A nanobody against a DUF4291 domain-containing protein

Let us begin with the surface the nanobody covered. On this DUF4291 domain-containing protein, the site lay mostly toward the C-terminal end of the chain, across helices and neighbouring strand and loop, and it mixed hydrophobic side chains with polar and charged ones. Every structure and binding outcome I describe was predicted by computer, and none was measured in an assay.

The target sequence: MKEQTIRAVYDDDTIIVYQAFNKNIAESAVNNQTFISPPFKKERMTWIKPSFLWMMYRSGWATKENQENILAIKIKRSGFEWAIKNSCLSHFDDSIHVSHDDWRERLQKSPVRIQWDPEKDIFLNPLNYRSIQIGLSGIAVEQYITDWIISIDNITEYCKQIHQLISENKINQATLLLPDEKEYY

The starting nanobody: QVQLVESGGGLVQPGGSLRLSCAASGFTGSVLAMGWYRQAPGKQRELVARFPRYGGNKYADSVKGRFTISGDNAKNTVYLQMNSLKPEDTAVYYCNAFINESIDSLPVSEYWGQGTQVTVSS

Predicted complex (target, then binder):
């Protein structure tokens, strides 16, 4: 079994998750300290990720279209744990699910999806363990934007400064600036 | 020019407390992280605590539960509250920071203060 352990920056009460958006959504979220619709689209599934390097992998260090702004979002641990408990895997897994129809029914009823993807090192090469992505929809999105979010910071400049250090082969300095992610229990 | 100015060191008895502060100045850019290292005689410099702009505070195992790092981002200042001090905490404490010197520049450099002596002795 491959290691599926959540790693995050967290304390007793809070956990940091990341999302990437275009400027319009990101500025609105920072200014309001939550997502406001418009421009945020509450009816769409929104994905949160506790892994910084996975977020950098997904966004191409904030260079990909509609992912030019990286948000560090502090949320209540109680909300994060509720999301995990109310989740369904985003893909059928015959070691877990009785049938394809059973999985599809669970997926349609669950307000949260989870997906395990290879974690990344500082060069974005895949590691042999997984990082979690958590997709929020329906009631989960409403709870996220109205109750779970404590603060939102735009960390795009920070991401670009780390990336610049890596491009200059200053790997030790870049490593010291990475978020200190720990196993989450 | 970037300056890191430490204060708050001194002599204290075991079980006592001290509060160190470090103010960063001389730049137009931003501070990405500040922190404290220490060096006892005959030992290598070691991390005590780190206060990043993002990503959560970090502590050496030897100081967890006794030391607390905090900061005032508006003043580019970091503080280290040191409680329940032990003779083993005796060292020169150095402020450390990663700073982007200019808002027009991407590069970040590491800077060090001159150090402040902390002595824990009966």

Numbering runs sequentially along each chain, not by an antibody scheme. At the start, binder L32 in CDR1 lay against target Q161 and L177. In CDR2, Y54 rested on target D153, I155 and Y158, and K58 on target D180. In CDR3, F98 covered target Q173, L176 and L177, and V108 met target Q161. A script chose the swaps, making each variant from the best binder so far, the incumbent.

We start with F to V at position 98, a large predicted loss. The complex could no longer be modelled with confidence. Valine was presumably too short to replace a ring spanning target Q173, L176 and L177.

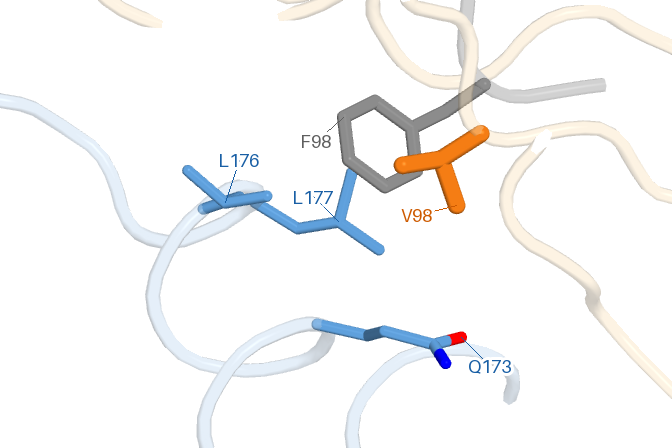
F to V at position 98, with the old side chain gray, the new one orange, and target Q173, L176 and L177 blue. These views use one predicted model apiece and draw its polar contacts as dashes; the text follows the consensus of the predictions, so the two can differ.

For L to I at position 32, the predicted effect was strongly negative. Leucine had touched target Q161 and L177, whereas its isomer gave no reliable placement. Branching closer to the backbone may have fitted poorly.

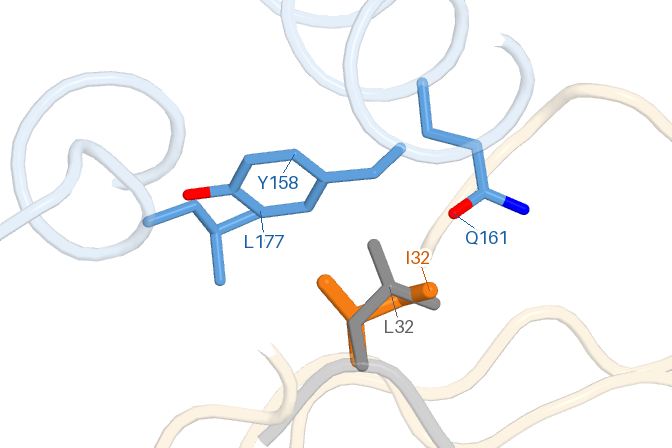
L to I at position 32, with target Y158, Q161 and L177.

Next came G to N at position 55 with N to V at position 100, and a steep predicted loss. Binder G55 had only grazed target V9, P179 and D180, and binder N100 target Q161. Such faint contacts explained little, and the variant had no trustworthy structure to inspect.

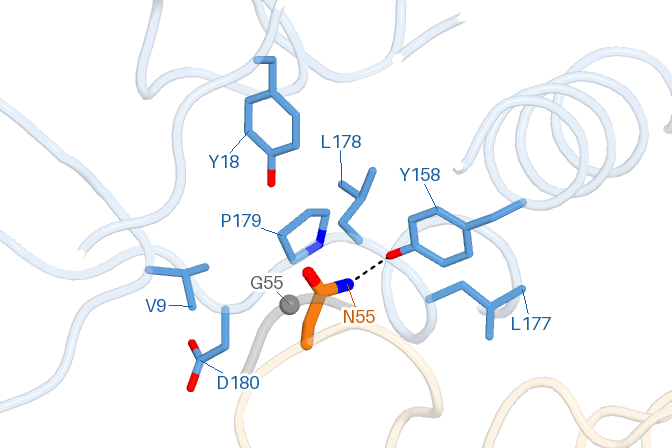
G to N at position 55, with target V9, Y18, P179 and D180.

G to L at position 55, alone, left the prediction about level. Leucine reached target I16, Y18, Y158 and P179, but binder L32 lost target L177, perhaps cancelling the benefit. The starting design remained the incumbent.

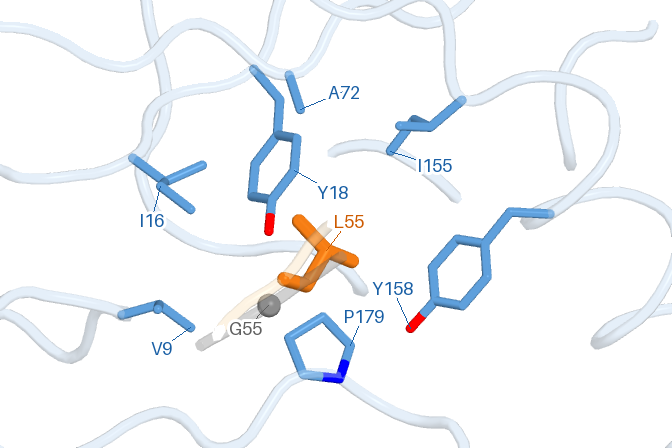
G to L at position 55, with target I16, Y18, Y158 and P179.

Pairing L to N at position 32 with G to W at position 55 brought a large predicted gain. Asparagine lay on target Y158 and hydrogen bonded to target Q161. Tryptophan, where glycine had offered no side chain, contacted target V9, F52, Y158, L178 and P179 and hydrogen bonded to target Y18. Elsewhere, binder R50 bonded to the backbone of target L176, while binder L106 met target K160 and made a backbone hydrogen bond to target Q161. An amide beside an amide and a ring in a hydrophobic patch both made chemical sense, but neither swap could claim the credit alone. Both were carried forward.

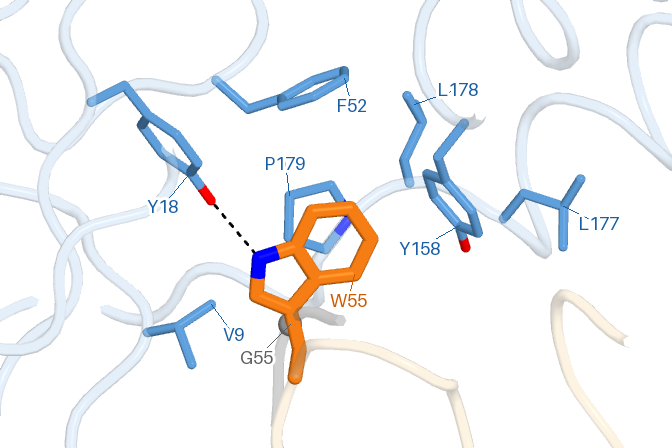
G to W at position 55, with target V9, Y18, F52, Y158 and P179.

On that incumbent, N to W at position 32 with G to R at position 56 had a strongly negative predicted effect. Binder W32 touched target E157 and Y158 but lacked asparagine's hydrogen bond to target Q161. Where glycine had skimmed target V9, arginine bonded to the backbone of target Y10 and sat against target K182, another positive charge. Either the missing bond or repulsion could have hurt.

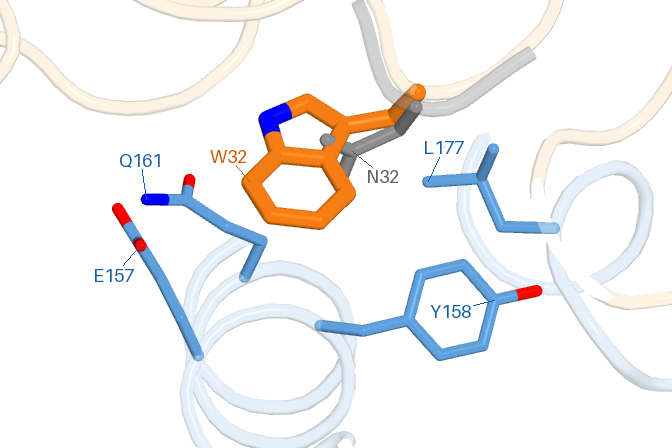
N to W at position 32, with target E157, Y158 and Q161.

W to G at position 55 with F to L at position 98 gave a predicted loss. Glycine formed a backbone hydrogen bond with target D180 but surrendered the ring's packing, while leucine kept phenylalanine's three partners. I suspect position 55, although the swaps were not separated and binder E110 also lost a hydrogen bond to target Q173.

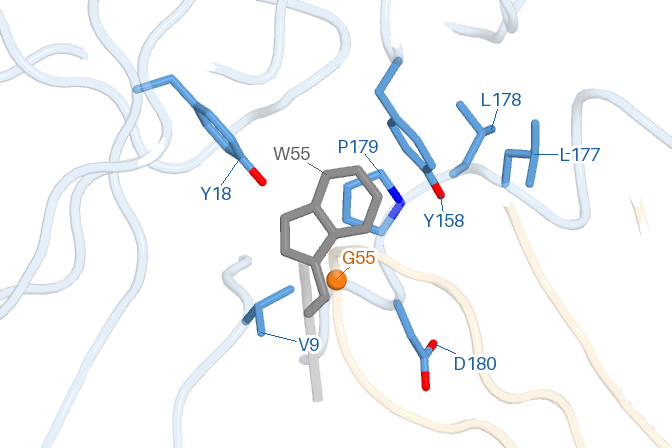
W to G at position 55, with target Y18, Y158, P179 and D180.

With Y to H at position 54 and E to N at position 110, the predicted loss was large. No dependable arrangement emerged. The tyrosine had covered target D153, I155 and Y158, and the glutamate had bonded to target Q173, so either change might have mattered.

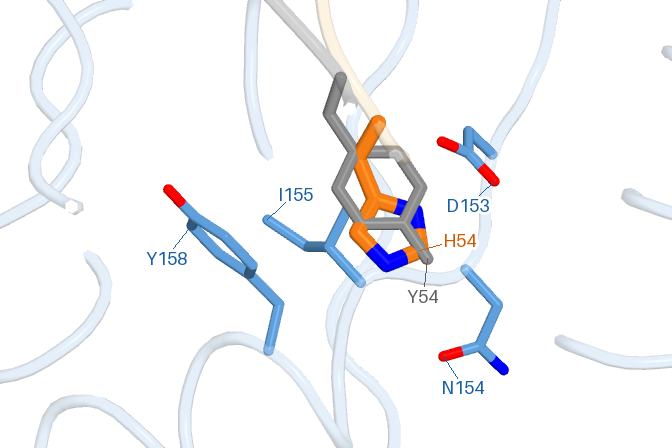
Y to H at position 54, with target D153, I155 and Y158.

W to F at position 55 had a positive predicted effect. Phenylalanine gave up target V9 and L178 and the hydrogen bond to target Y18, yet nestled among target Y18, F52, I155, Y158 and P179. The fit of a compact, nonpolar ring apparently counted for more than that bond. This variant became the incumbent.

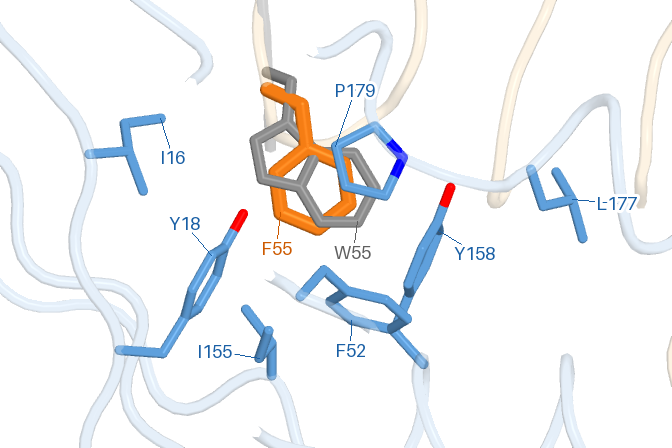
W to F at position 55, with target Y18, F52, I155, Y158 and P179.

P to S at position 107 yielded a predicted gain and was kept. Proline had made no steady contact, and serine merely brushed target Q164 and E168. However, binder N100 now met target Q161 and binder L106 reached target Q164, although the hydrogen bonds from binder L106 and E110 disappeared. Removing proline's backbone constraint may have let CDR3 settle differently.

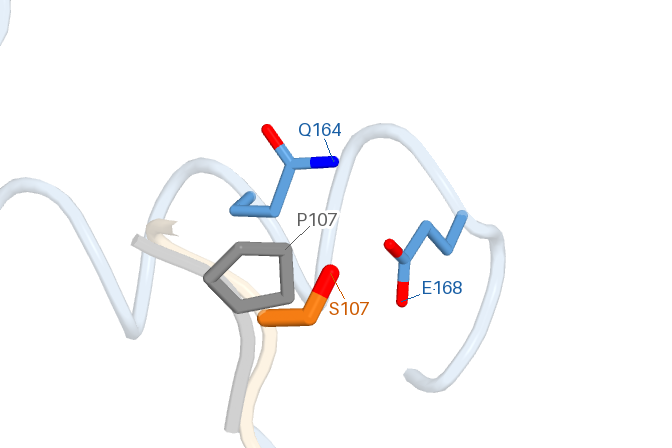
P to S at position 107, with target Q164 and E168.

For N to Q at position 32, the predicted effect was roughly neutral, and the incumbent stood. The longer amide kept target Y158 and the hydrogen bond to target Q161, which perhaps sufficed, though it left target L177 and binder N100 lost its contact.

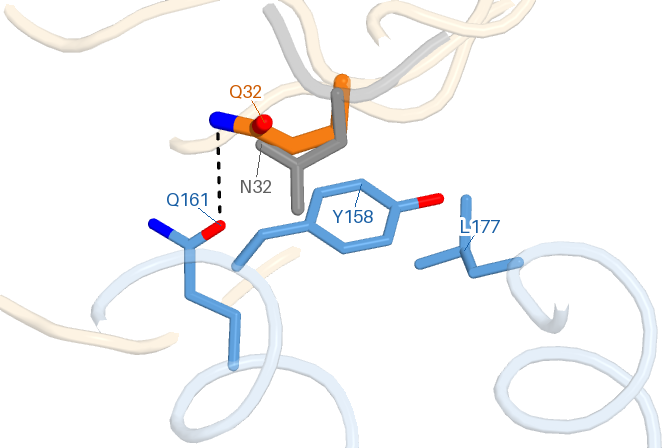
N to Q at position 32, with target Y158, Q161 and L177.

N to H at position 32 with L to F at position 106 produced a heavy predicted loss. Histidine retained the bond to target Q161 and added target I162, while phenylalanine lost leucine's contact with target Q164. Binder F55 also parted from target F52, and binder F98 from target L176. The added bulk may have displaced those rings.

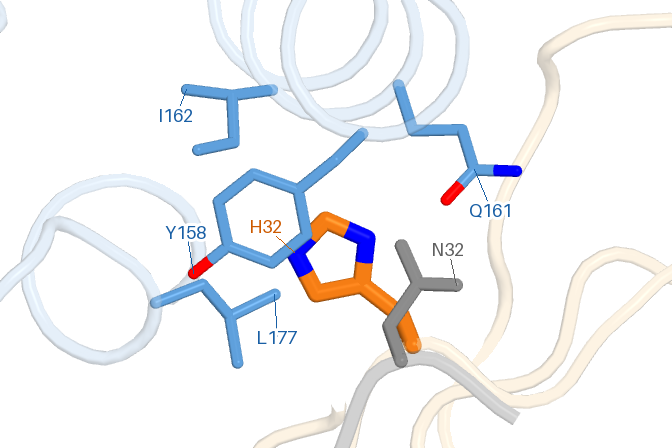
N to H at position 32, with target Y158, Q161, I162 and L177.

Y to S at position 54 was sharply negative in its predicted effect. The binder could not be placed confidently, probably because little serine could not cover target D153, I155 and Y158 as tyrosine had.

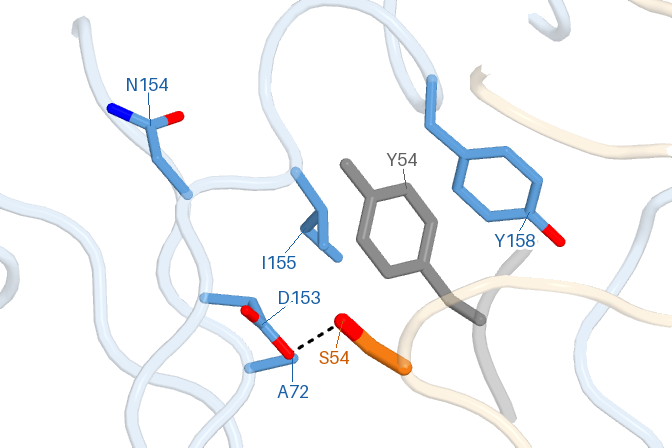
Y to S at position 54, with target D153, I155 and Y158.

A to R at position 33 led to a predicted loss. Alanine had scarcely reached target L177. Arginine lay along target L176 and L177 and bonded to the former's backbone, and binder R50 gained a salt bridge to target D180. But binder F55 lost target F52 and I155, suggesting that the new polar contacts cost more valuable packing.

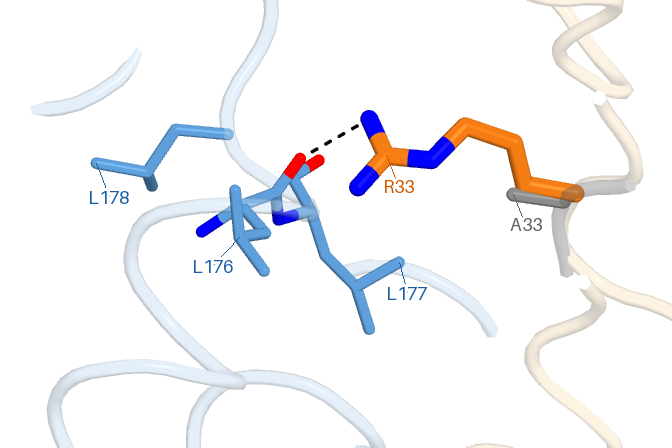
A to R at position 33, with target L176, L177 and L178.

The predicted effect of A to Y at position 33 was also negative. Tyrosine leaned on target L177 more fully than alanine, so the contacts did not explain the result.

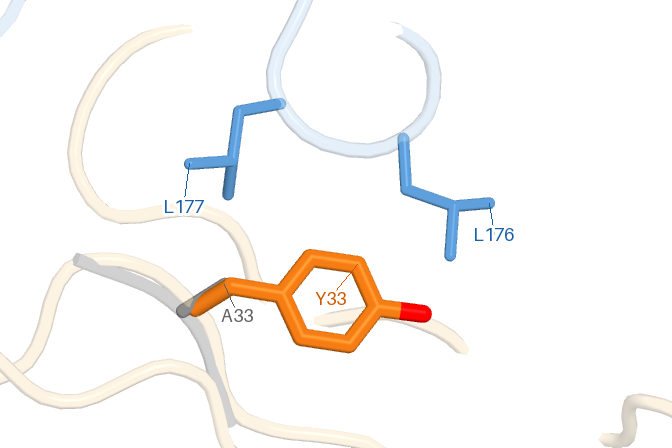
A to Y at position 33, with target L176 and L177.

Y to N at position 54 caused a large predicted loss. Asparagine held target I155 but not D153 or Y158, and binder F55 and F98 lost target F52 and L176, respectively. The tyrosine may have helped seat the wider interface.

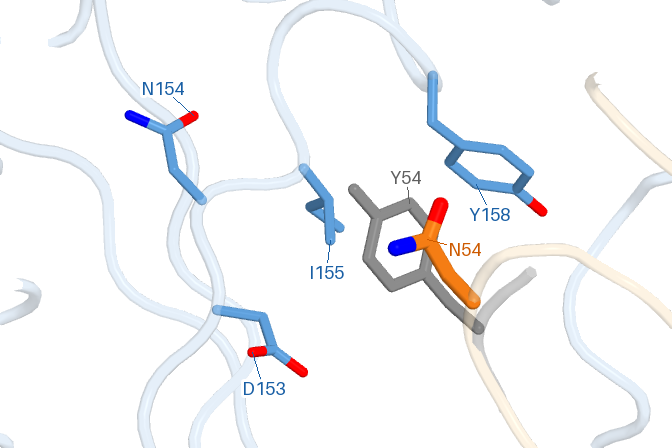
Y to N at position 54, with target D153, I155 and Y158.

For F to Y at position 55, the predicted effect was strongly negative. The ring stayed on target Y18, Y158 and P179 but lost target F52 and I155. There was plausibly no comfortable place for a hydroxyl at its tip.

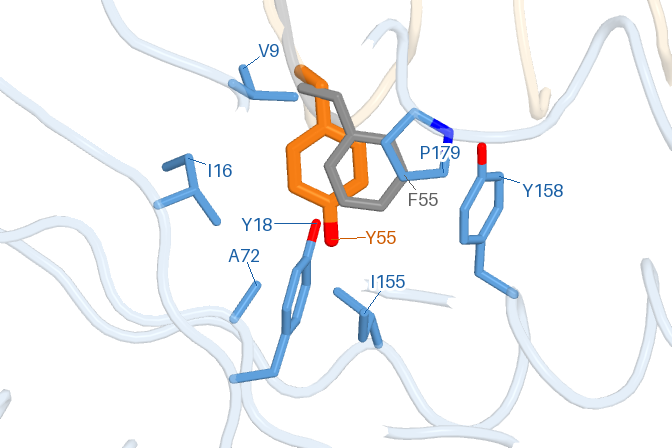
F to Y at position 55, with target Y18, I155, Y158 and P179.

The best design overall therefore carried L to N at position 32, G to F at position 55 and P to S at position 107. It showed a large predicted gain over the start, with a confidently modelled interface.

Its sequence: QVQLVESGGGLVQPGGSLRLSCAASGFTGSVNAMGWYRQAPGKQRELVARFPRYFGNKYADSVKGRFTISGDNAKNTVYLQMNSLKPEDTAVYYCNAFINESIDSLSVSEYWGQGTQVTVSS

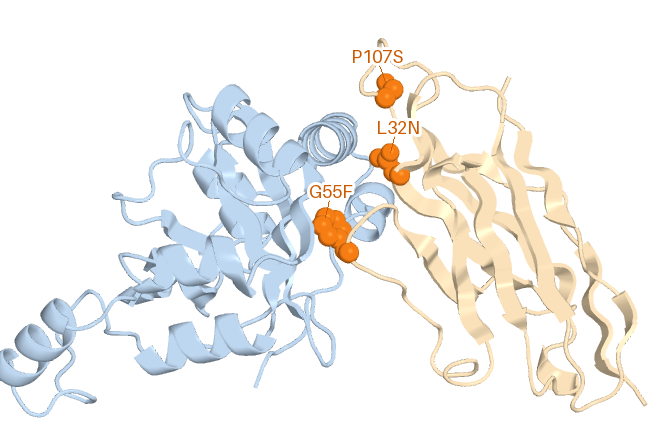
The final complex, with the target pale blue, the binder pale orange, and side chains that differ from the start as orange spheres.

So what did this target want? The predictions favored an interface carried by aromatic binder residues: Y54 across target D153, I155 and Y158, F98 on target Q173, L176 and L177, and F55 in the hydrophobic patch around target Y18 and F52, where tryptophan came second. At position 32 they favored an amide, asparagine or glutamine, hydrogen bonded to target Q161, and at 107 serine over proline, with binder N100, L106 and V108 gathered around that same target glutamine. They argued against shrinking binder residue 54 or 98, adding a hydroxyl to the ring at 55, or putting bulk at 33, and less certainly, because those swaps came in pairs, against rings at 32 or 106 and a positive charge beside target K182.